Designing a nanobody against a Tenacibaculum SMI1/KNR4 family protein

The target is an SMI1/KNR4 family protein from Tenacibaculum, or possibly one domain of it. Its site consists mainly of two helical stretches and nearby loops, and the binder is a 116-residue nanobody.

Target sequence: MEWKFKKNSLDNSQIKLIEQELSVKLPIEFVALIKQNNGARPSKNSYDLKNEKGKFFDSLIDYSFEEKNNVVAVYKRLKTDSVNKMIPFGEDGFGNYICFNYVNEENPNVVFYDHEINEVIEMTNSFNEFLDLLY

Starting nanobody: QVQLVESGGGLVRTGGSLRLSCAASGSLSDYYITKWYRQAPGLQREWIATIRSFIKADYASSVEGRFTGSRENEETVYLYLNNLEPEDTAVYYCEVTDLATVETYWGQGTQVTVSS

Computed backbone of the complex, before any changes:
């Protein structure tokens, strides 16, 4: 997997502040990726979901606070009735998001949020399993 | 450079209320975390509240249900102290961490004294 069009890098202090602001523990594999690849686009950008093939993954969400369109701004725009905290980490460029879904503050699964029908669709049990879906 | 000023402390009777403020002079980003601490004489500083930019505040169990924090504008965070007890007597401090700059600031503290 190649990652292009990276935004600002992140260090451990910024990651801890993000986790404090969102009140969650981010997956260790995701943290390792975004420290150098924050907001980047993957070279493998297609995945299948339910009966839909070749859905588009545009980019990781910007987790730095130096830009206005960041993870907190996206989180505020999510209009969901889910009782679980959903933290966006990816977008398709059509208003849909791929999110960490937290039953508690740790070890989230991965879900797809469809903005048109306000539906949450389970995808994988981990971030690395999600990356393995990309082709 | 940001400076923080706490205010609103004072002497109040048991069961009374106070509103503390944590006001910033200087430029904070739109994203900052405010924590409130208190320190009674001879004791360690105790965390009591965390007020986030856009997500629900957290409170220590000793004050939950009695204290409420709010961010009412870009420059000021309030802590509402209700149903005060003598054990709430302490100097109250705010700490602000700016998420864009990763800078942390402290105020000078404001005294709260609760009489019987």
């Amino acid at each position: 997997m190649e990652w292009k069009f990276k935004k600002n890098s992140l260090d451990n202090s910024q990651i801890k502040l993000i986790e404090q602001e969102l009140s969650v523990k981010l997956p260790i594999e995701f943290v390792a990726l975004i420290k150098q690849n924050n907001g980047a686009r993957p070279s493998k950008n297609s995945y299948d979901l339910k009966n839909e093939k070749g859905k588009f993954f545009d980019s990781l969400i910007d987790y730095s606070f130096e830009e206005k369109n960041n993870v907190v701004a996206v989180y505020k725009r999510l209009k969901t009735d889910s009782v679980n905290k959903m933290i966006p980490f990816g977008e398709d460029g059509f208003g849909n998001y791929i999110c960490f879904n937290y039953v508690n503050e740790e070890n989230p699964n991965v879900v797809f949020y469809d903005h048109e029908i306000n539906e949450v669709i389970e995808m994988t049990n981990s971030f690395n399993e999600f990356l393995d879906l990309l082709y | 450079q940001v400076q923080l000023v706490e205010s609103g402390g004072g002497l109040v009777r048991t069961g009374g209320s106070l509103r503390l403020s944590c006001a910033a002079s200087g430029s904070l980003s739109d994203y900052y975390i405010t924590k409130w601490y208190r320190q009674a004489p001879g004791l360690q500083r105790e965390w009591i509240a965390t007020i986030r930019s856009f997500i629900k505040a957290d409170y220590a169990s000793s004050v939950e249900g009695r204290f409420t924090g709010s961010r009412e504008n870009e420059e000021t965070v309030y802590l509402y102290l209700n149903n005060l007890e003598p054990e709430d007597t302490a100097v109250y401090y705010c700490e602000v961490t700016d998420l864009a700059t990763v800078e942390t600031y402290w105020g000078q503290g404001t005294q709260v004294t609760v009489s019987s």

Numbering runs sequentially along each chain and follows no antibody scheme. One target helix presents Q14, L17, Q20 and E21, and another presents V72, Y75 and K76, while F65 and N70 lie in a loop. All structures and binding effects here come from computation, not from measurement. Each mutant is compared with its parent, the best design so far.

1. Problem: Would you keep the A100R mutant or drop it? Solution: Drop it; predicted binding suffers. In the parent, A100 of CDR3 rests against target F65. Arginine replaces a methyl group with a long, charged chain, but the mutant cannot be placed reliably on the target, so the cause stays open.

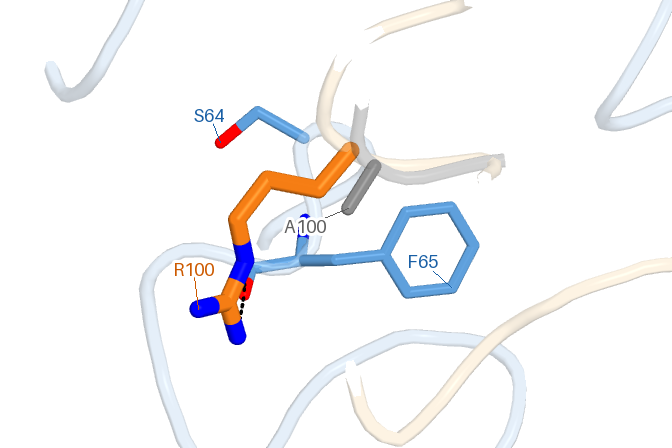
A100R near target S64 and F65, with the old side chain gray, the new one orange and target residues blue. The close-ups each come from a single predicted structure, whose polar contacts are dashed; only those that persist from model to model count as bonds in the text.

2. Problem: Would Y31N/R52Y/I55V/D58E be a stronger or a weaker candidate for binding? Solution: Weaker, the prediction suggests. In the parent, Y31 of CDR1 covers target F65, N70 and V72. In CDR2, R52 hydrogen-bonds to the backbone of target Q20, I55 meets target L22 and Y75, and D58 grazes target S23. Smaller side chains at 31 and 55 may give up packing, though no dependable pose shows which change matters.

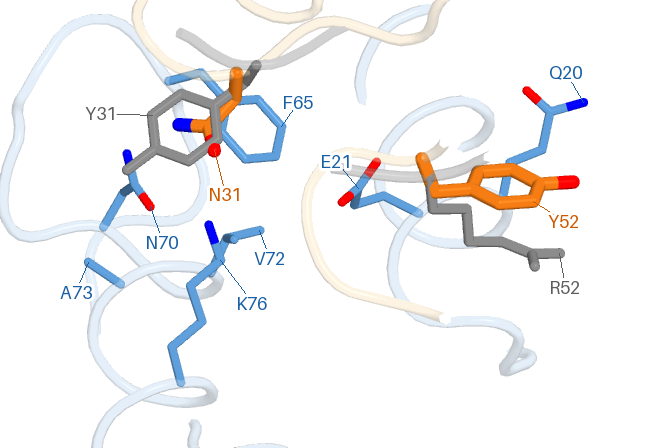
Y31N and R52Y with target residues including Q20, E21, F65, N70 and V72.

3. Problem: Does L99F tend to improve or spoil binding? Solution: It tends to spoil it, as modelled. L99 of CDR3 sits among target L17, E21 and F65. Phenylalanine is also hydrophobic but is larger and flat, so shape may be the difficulty. Its own contacts are uncertain.

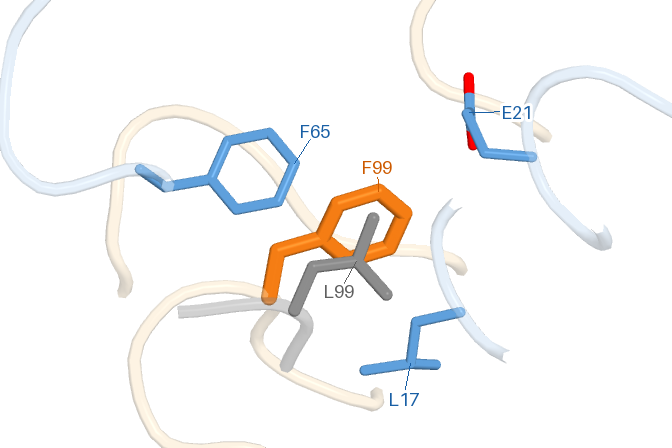
L99F beside target L17, E21 and F65.

4. Problem: What is the expected affinity change for R52S? Solution: None to speak of, so the parent stays. Serine trades arginine's bond to the target Q20 backbone for one to target E21. Binder Y31 and the A100 backbone gain hydrogen bonds to target N70 and Q14, respectively, and binder I55 reaches target E21, while binder I33 loses target Q20. These shifts plausibly cancel.

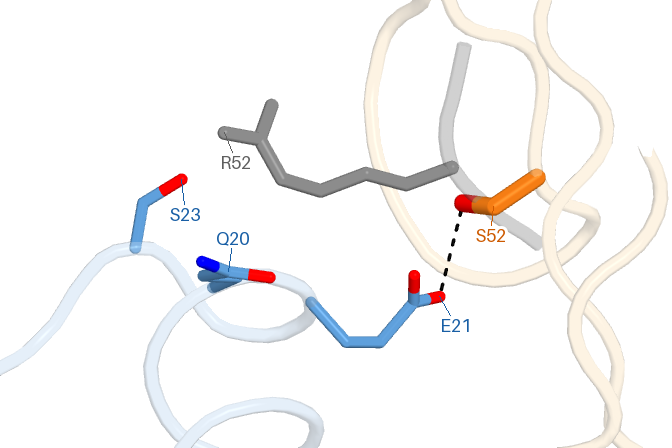
R52S beside target Q20, E21 and S23.

5. Problem: Does D30R/F54L/L99M/A100K retain, exceed or fall short of the parent's binding? Solution: It is predicted to fall short. Binder D30 has no steady partner, but F54 of CDR2 lies against target V72 and K76, and both altered CDR3 residues touch target F65. With two contact patches changed, positive charge added and no trustworthy pose, no single change can take the blame.

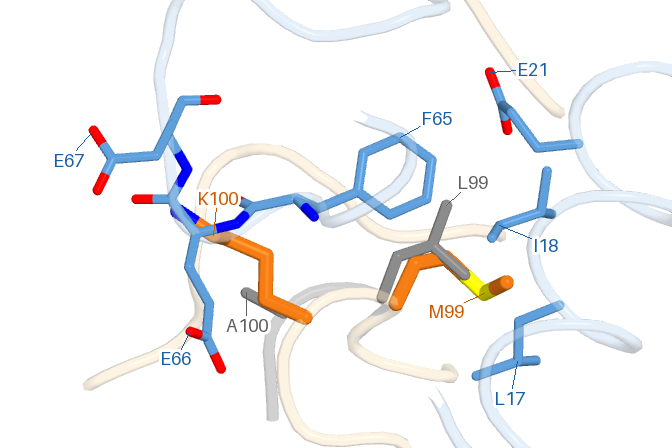
L99M and A100K, overlaid on the parent's pose, near target L17, E21 and F65.

6. Problem: Is S53T/F54Y/D58E/V102H favourable for binding? Solution: No, it is computed to be unfavourable. The parent's S53 and F54 both bond to target E21 through their backbones, and V102 of CDR3 contacts target Q14 and L17. Extra bulk in CDR2 might disturb those bonds, or polar histidine might suit the target leucine poorly. The mutant's placement is too doubtful to tell.

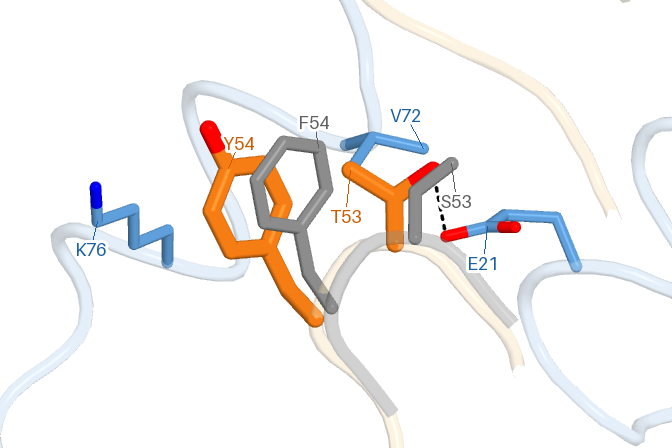
F54Y and S53T with target E21, V72 and K76.

7. Problem: Would you keep F54W/L99Q or drop it? Solution: Drop it; predicted binding suffers badly. Tryptophan enlarges the ring facing target V72 and K76, while glutamine puts a polar amide where leucine meets target L17 and F65. Crowding or lost hydrophobic contact could be responsible, but no convincing complex emerges.

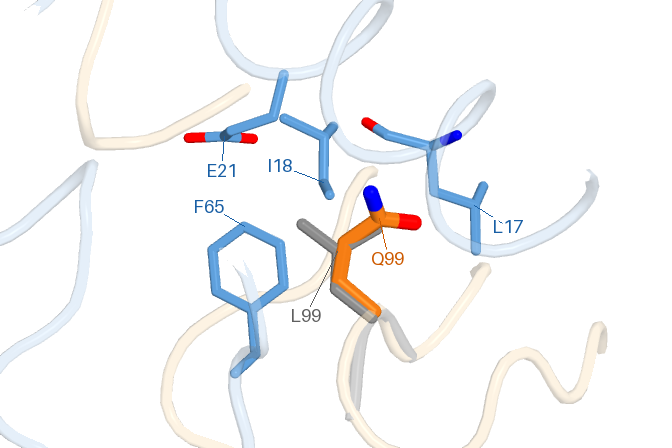
L99Q, overlaid on the parent's pose, with target L17, I18, E21 and F65.

8. Problem: Would T50L be a stronger or a weaker candidate? Solution: Far stronger, by prediction, and it becomes the parent. Neither threonine nor leucine at this CDR2 position touches the target steadily here, so the contacts do not explain the gain. Leucine might support the neighbouring binding loops better.

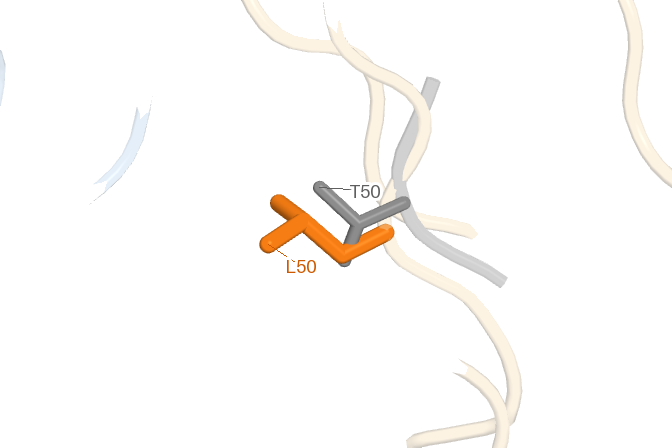
T50L, with no target residue close enough to be drawn.

9. Problem: Does F54K/L99P tend to improve or spoil binding? Solution: It spoils it severely, as modelled. The parent's F54 leans on target V72 and K76, and its L99 on target E21 and F65. Lysine could repel target K76, and proline could distort CDR3 while removing leucine's reach. Both remain inferences without a reliable pose.

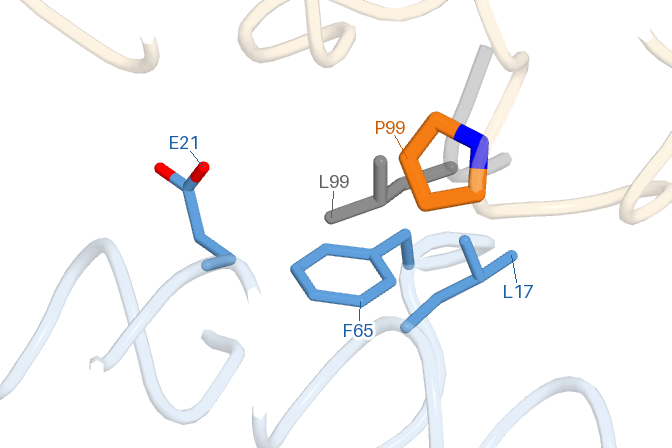
L99P, overlaid on the parent's pose, with target L17, E21 and F65.

10. Problem: What is the expected affinity change for T97W? Solution: A large decrease. This CDR3 position contacts target L17 with either side chain, so the big indole gains no new partner. Meanwhile binder I55 loses target Y75, suggesting that the added bulk shifts the nanobody on the site.

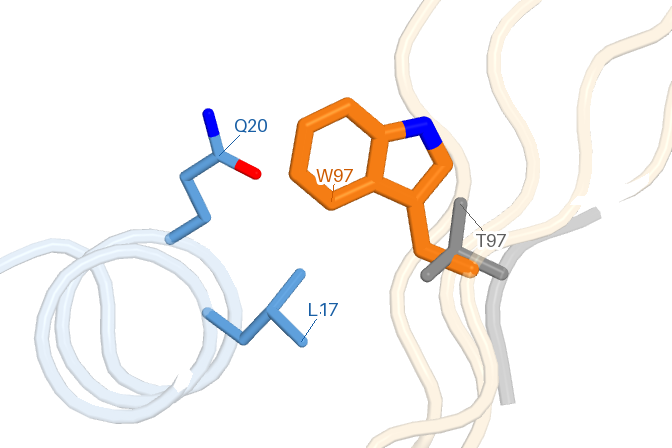
T97W beside target L17 and Q20.

11. Problem: Does I33Y/D58T retain, exceed or fall short of the parent's binding? Solution: It is predicted to fall far short. I33 of CDR1 nestles against target Q20 and E21, whereas binder D58 has no lasting contact. An oversized tyrosine is therefore the likelier cause, though the changes come together and the mutant's position is unresolved.

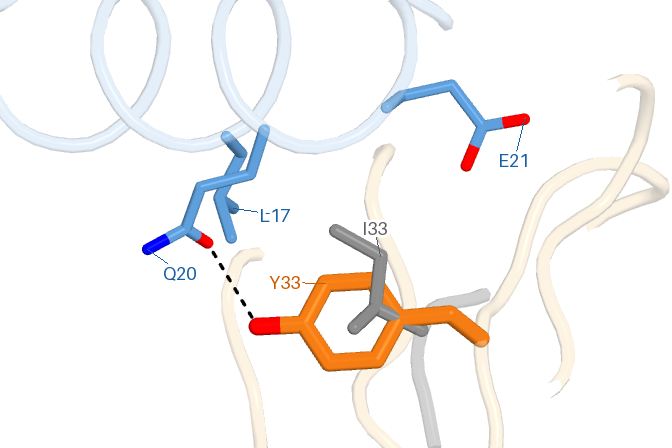
I33Y beside target L17, Q20 and E21.

12. Problem: Is R52N a favourable change? Solution: No, it is computed to be unfavourable. Asparagine keeps the bond to the target Q20 backbone and adds others to the target's E21 backbone and S23. Binder K35 and L50 also reach target Q20, and binder I33 reaches target L17. These gains leave the result unexplained: more contacts need not mean a better design.

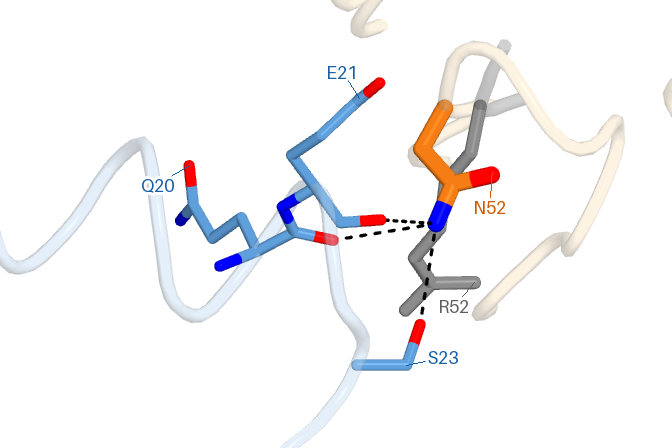
R52N beside target Q20, E21 and S23.

13. Problem: Would you keep L28I or drop it? Solution: Either way; predicted binding doesn't shift, and the parent stays. This CDR1 position makes no steady contact before or after, which fits a neutral exchange of similar hydrophobic side chains.

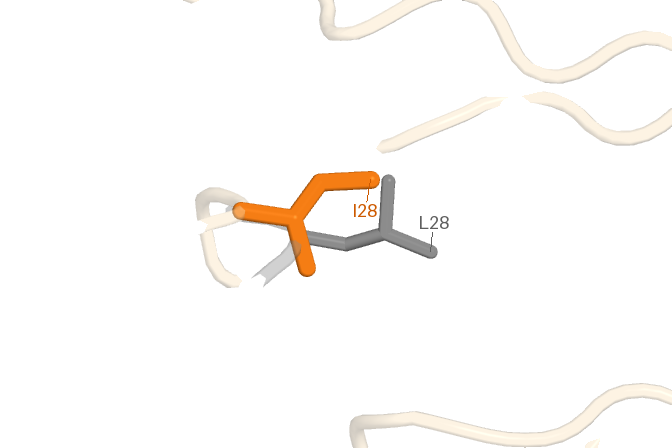
L28I, with no target residue near enough to show.

14. Problem: Would I33R/L99Y be a stronger or a weaker candidate? Solution: Much weaker, the prediction suggests. Both parent residues touch target E21, with I33 also meeting target Q20 and L99 target F65. Arginine might seem a natural partner for glutamate, but no credible pose supports that pairing. Both replacements may be too large or polar for these spots.

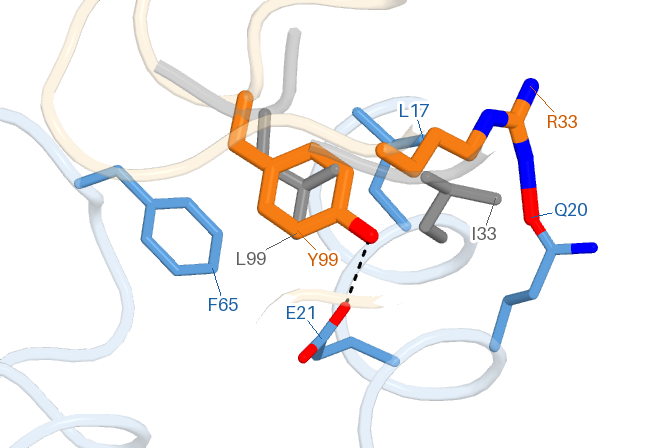
L99Y and I33R with target L17, Q20, E21 and F65.

15. Problem: Does L28I/D30E/F54L/A100R tend to improve or spoil binding? Solution: It tends to improve it, as modelled, and all four changes pass into the new parent. L54 keeps target V72 and K76 and adds Y75, perhaps because leucine fits that helix more readily than a rigid ring. R100 still touches target F65, binder Y31 gains a hydrogen bond to target N70, and I28 and E30 have no steady partners. No change earns sole credit. A100R alone is predicted to hurt the starting design, so either its effect depends on context or the other changes outweigh it.

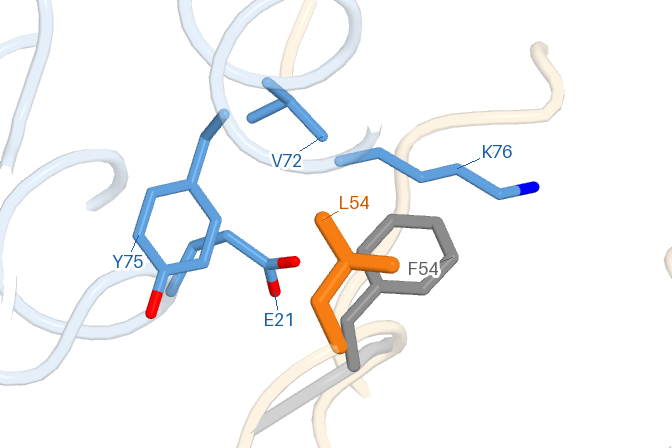
F54L with target E21, V72, Y75 and K76.

16. Problem: What is the expected affinity change for L54I/I55G? Solution: An increase, and both changes are kept. I54 holds target Y75 and K76, loses V72 and gains a backbone bond to target E21. G55 gives up isoleucine's contacts with target L22, S23 and Y75. Binder R52 now also bonds to the target E21 backbone, and the binder R100 backbone to target Q14. Glycine's flexibility may let CDR2 settle around the glutamate, although binder K56 comes near the like charge of target K85.

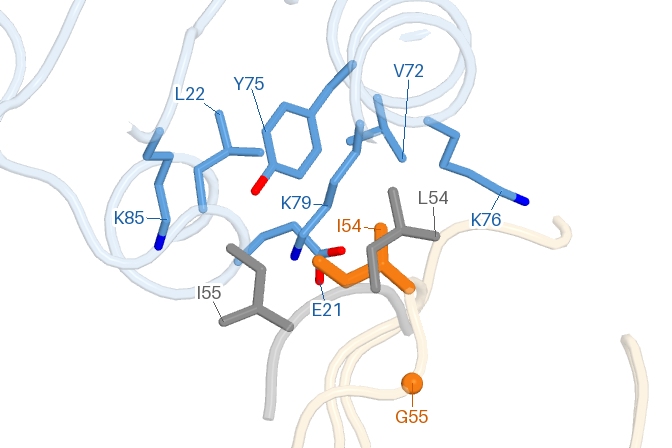
L54I and I55G with target residues including E21, L22, Y75, K76 and K85.

The best design overall is mutant 16, which carries L28I/D30E/T50L/F54I/I55G/A100R relative to the start. Its predicted binding is far better, and its interface is modelled with confidence.

Final nanobody: QVQLVESGGGLVRTGGSLRLSCAASGSISEYYITKWYRQAPGLQREWIALIRSIGKADYASSVEGRFTGSRENEETVYLYLNNLEPEDTAVYYCEVTDLRTVETYWGQGTQVTVSS

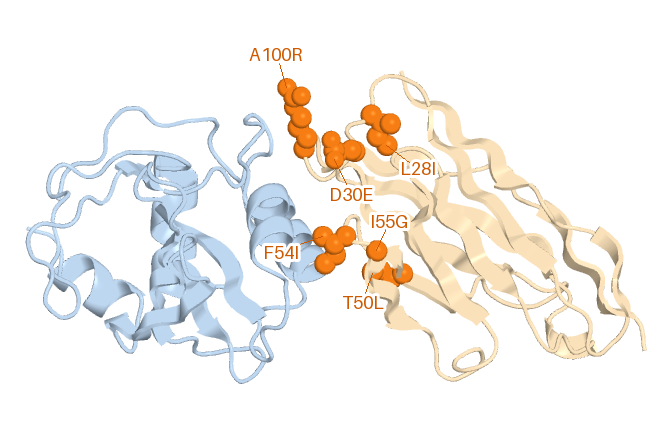
The final complex, with the target pale blue, the binder pale orange and side chains that differ from the start as orange spheres.

What does this target want from a binder? The predictions favour a CDR2 that surrounds target E21 with hydrogen bonds from positions 52 to 54. Arginine serves at 52, where serine does about as well in the starting design and asparagine fares worse than its parent. They favour leucine at 50, the one single change with a large predicted gain, which touches target Q20 in the final model. Isoleucine at 54, facing target Y75 and K76, does well when paired with glycine at 55.

Elsewhere, the favoured design keeps Y31 against target F65, N70 and V72, and modest, uncharged side chains at I33, T97, L99 and V102 along the helix bearing target L17. The predictions argue against tryptophan at 97 and phenylalanine at 99. Less directly, through combined changes, they also discourage other replacements of L99, large residues at 33, and lysine or larger rings at 54.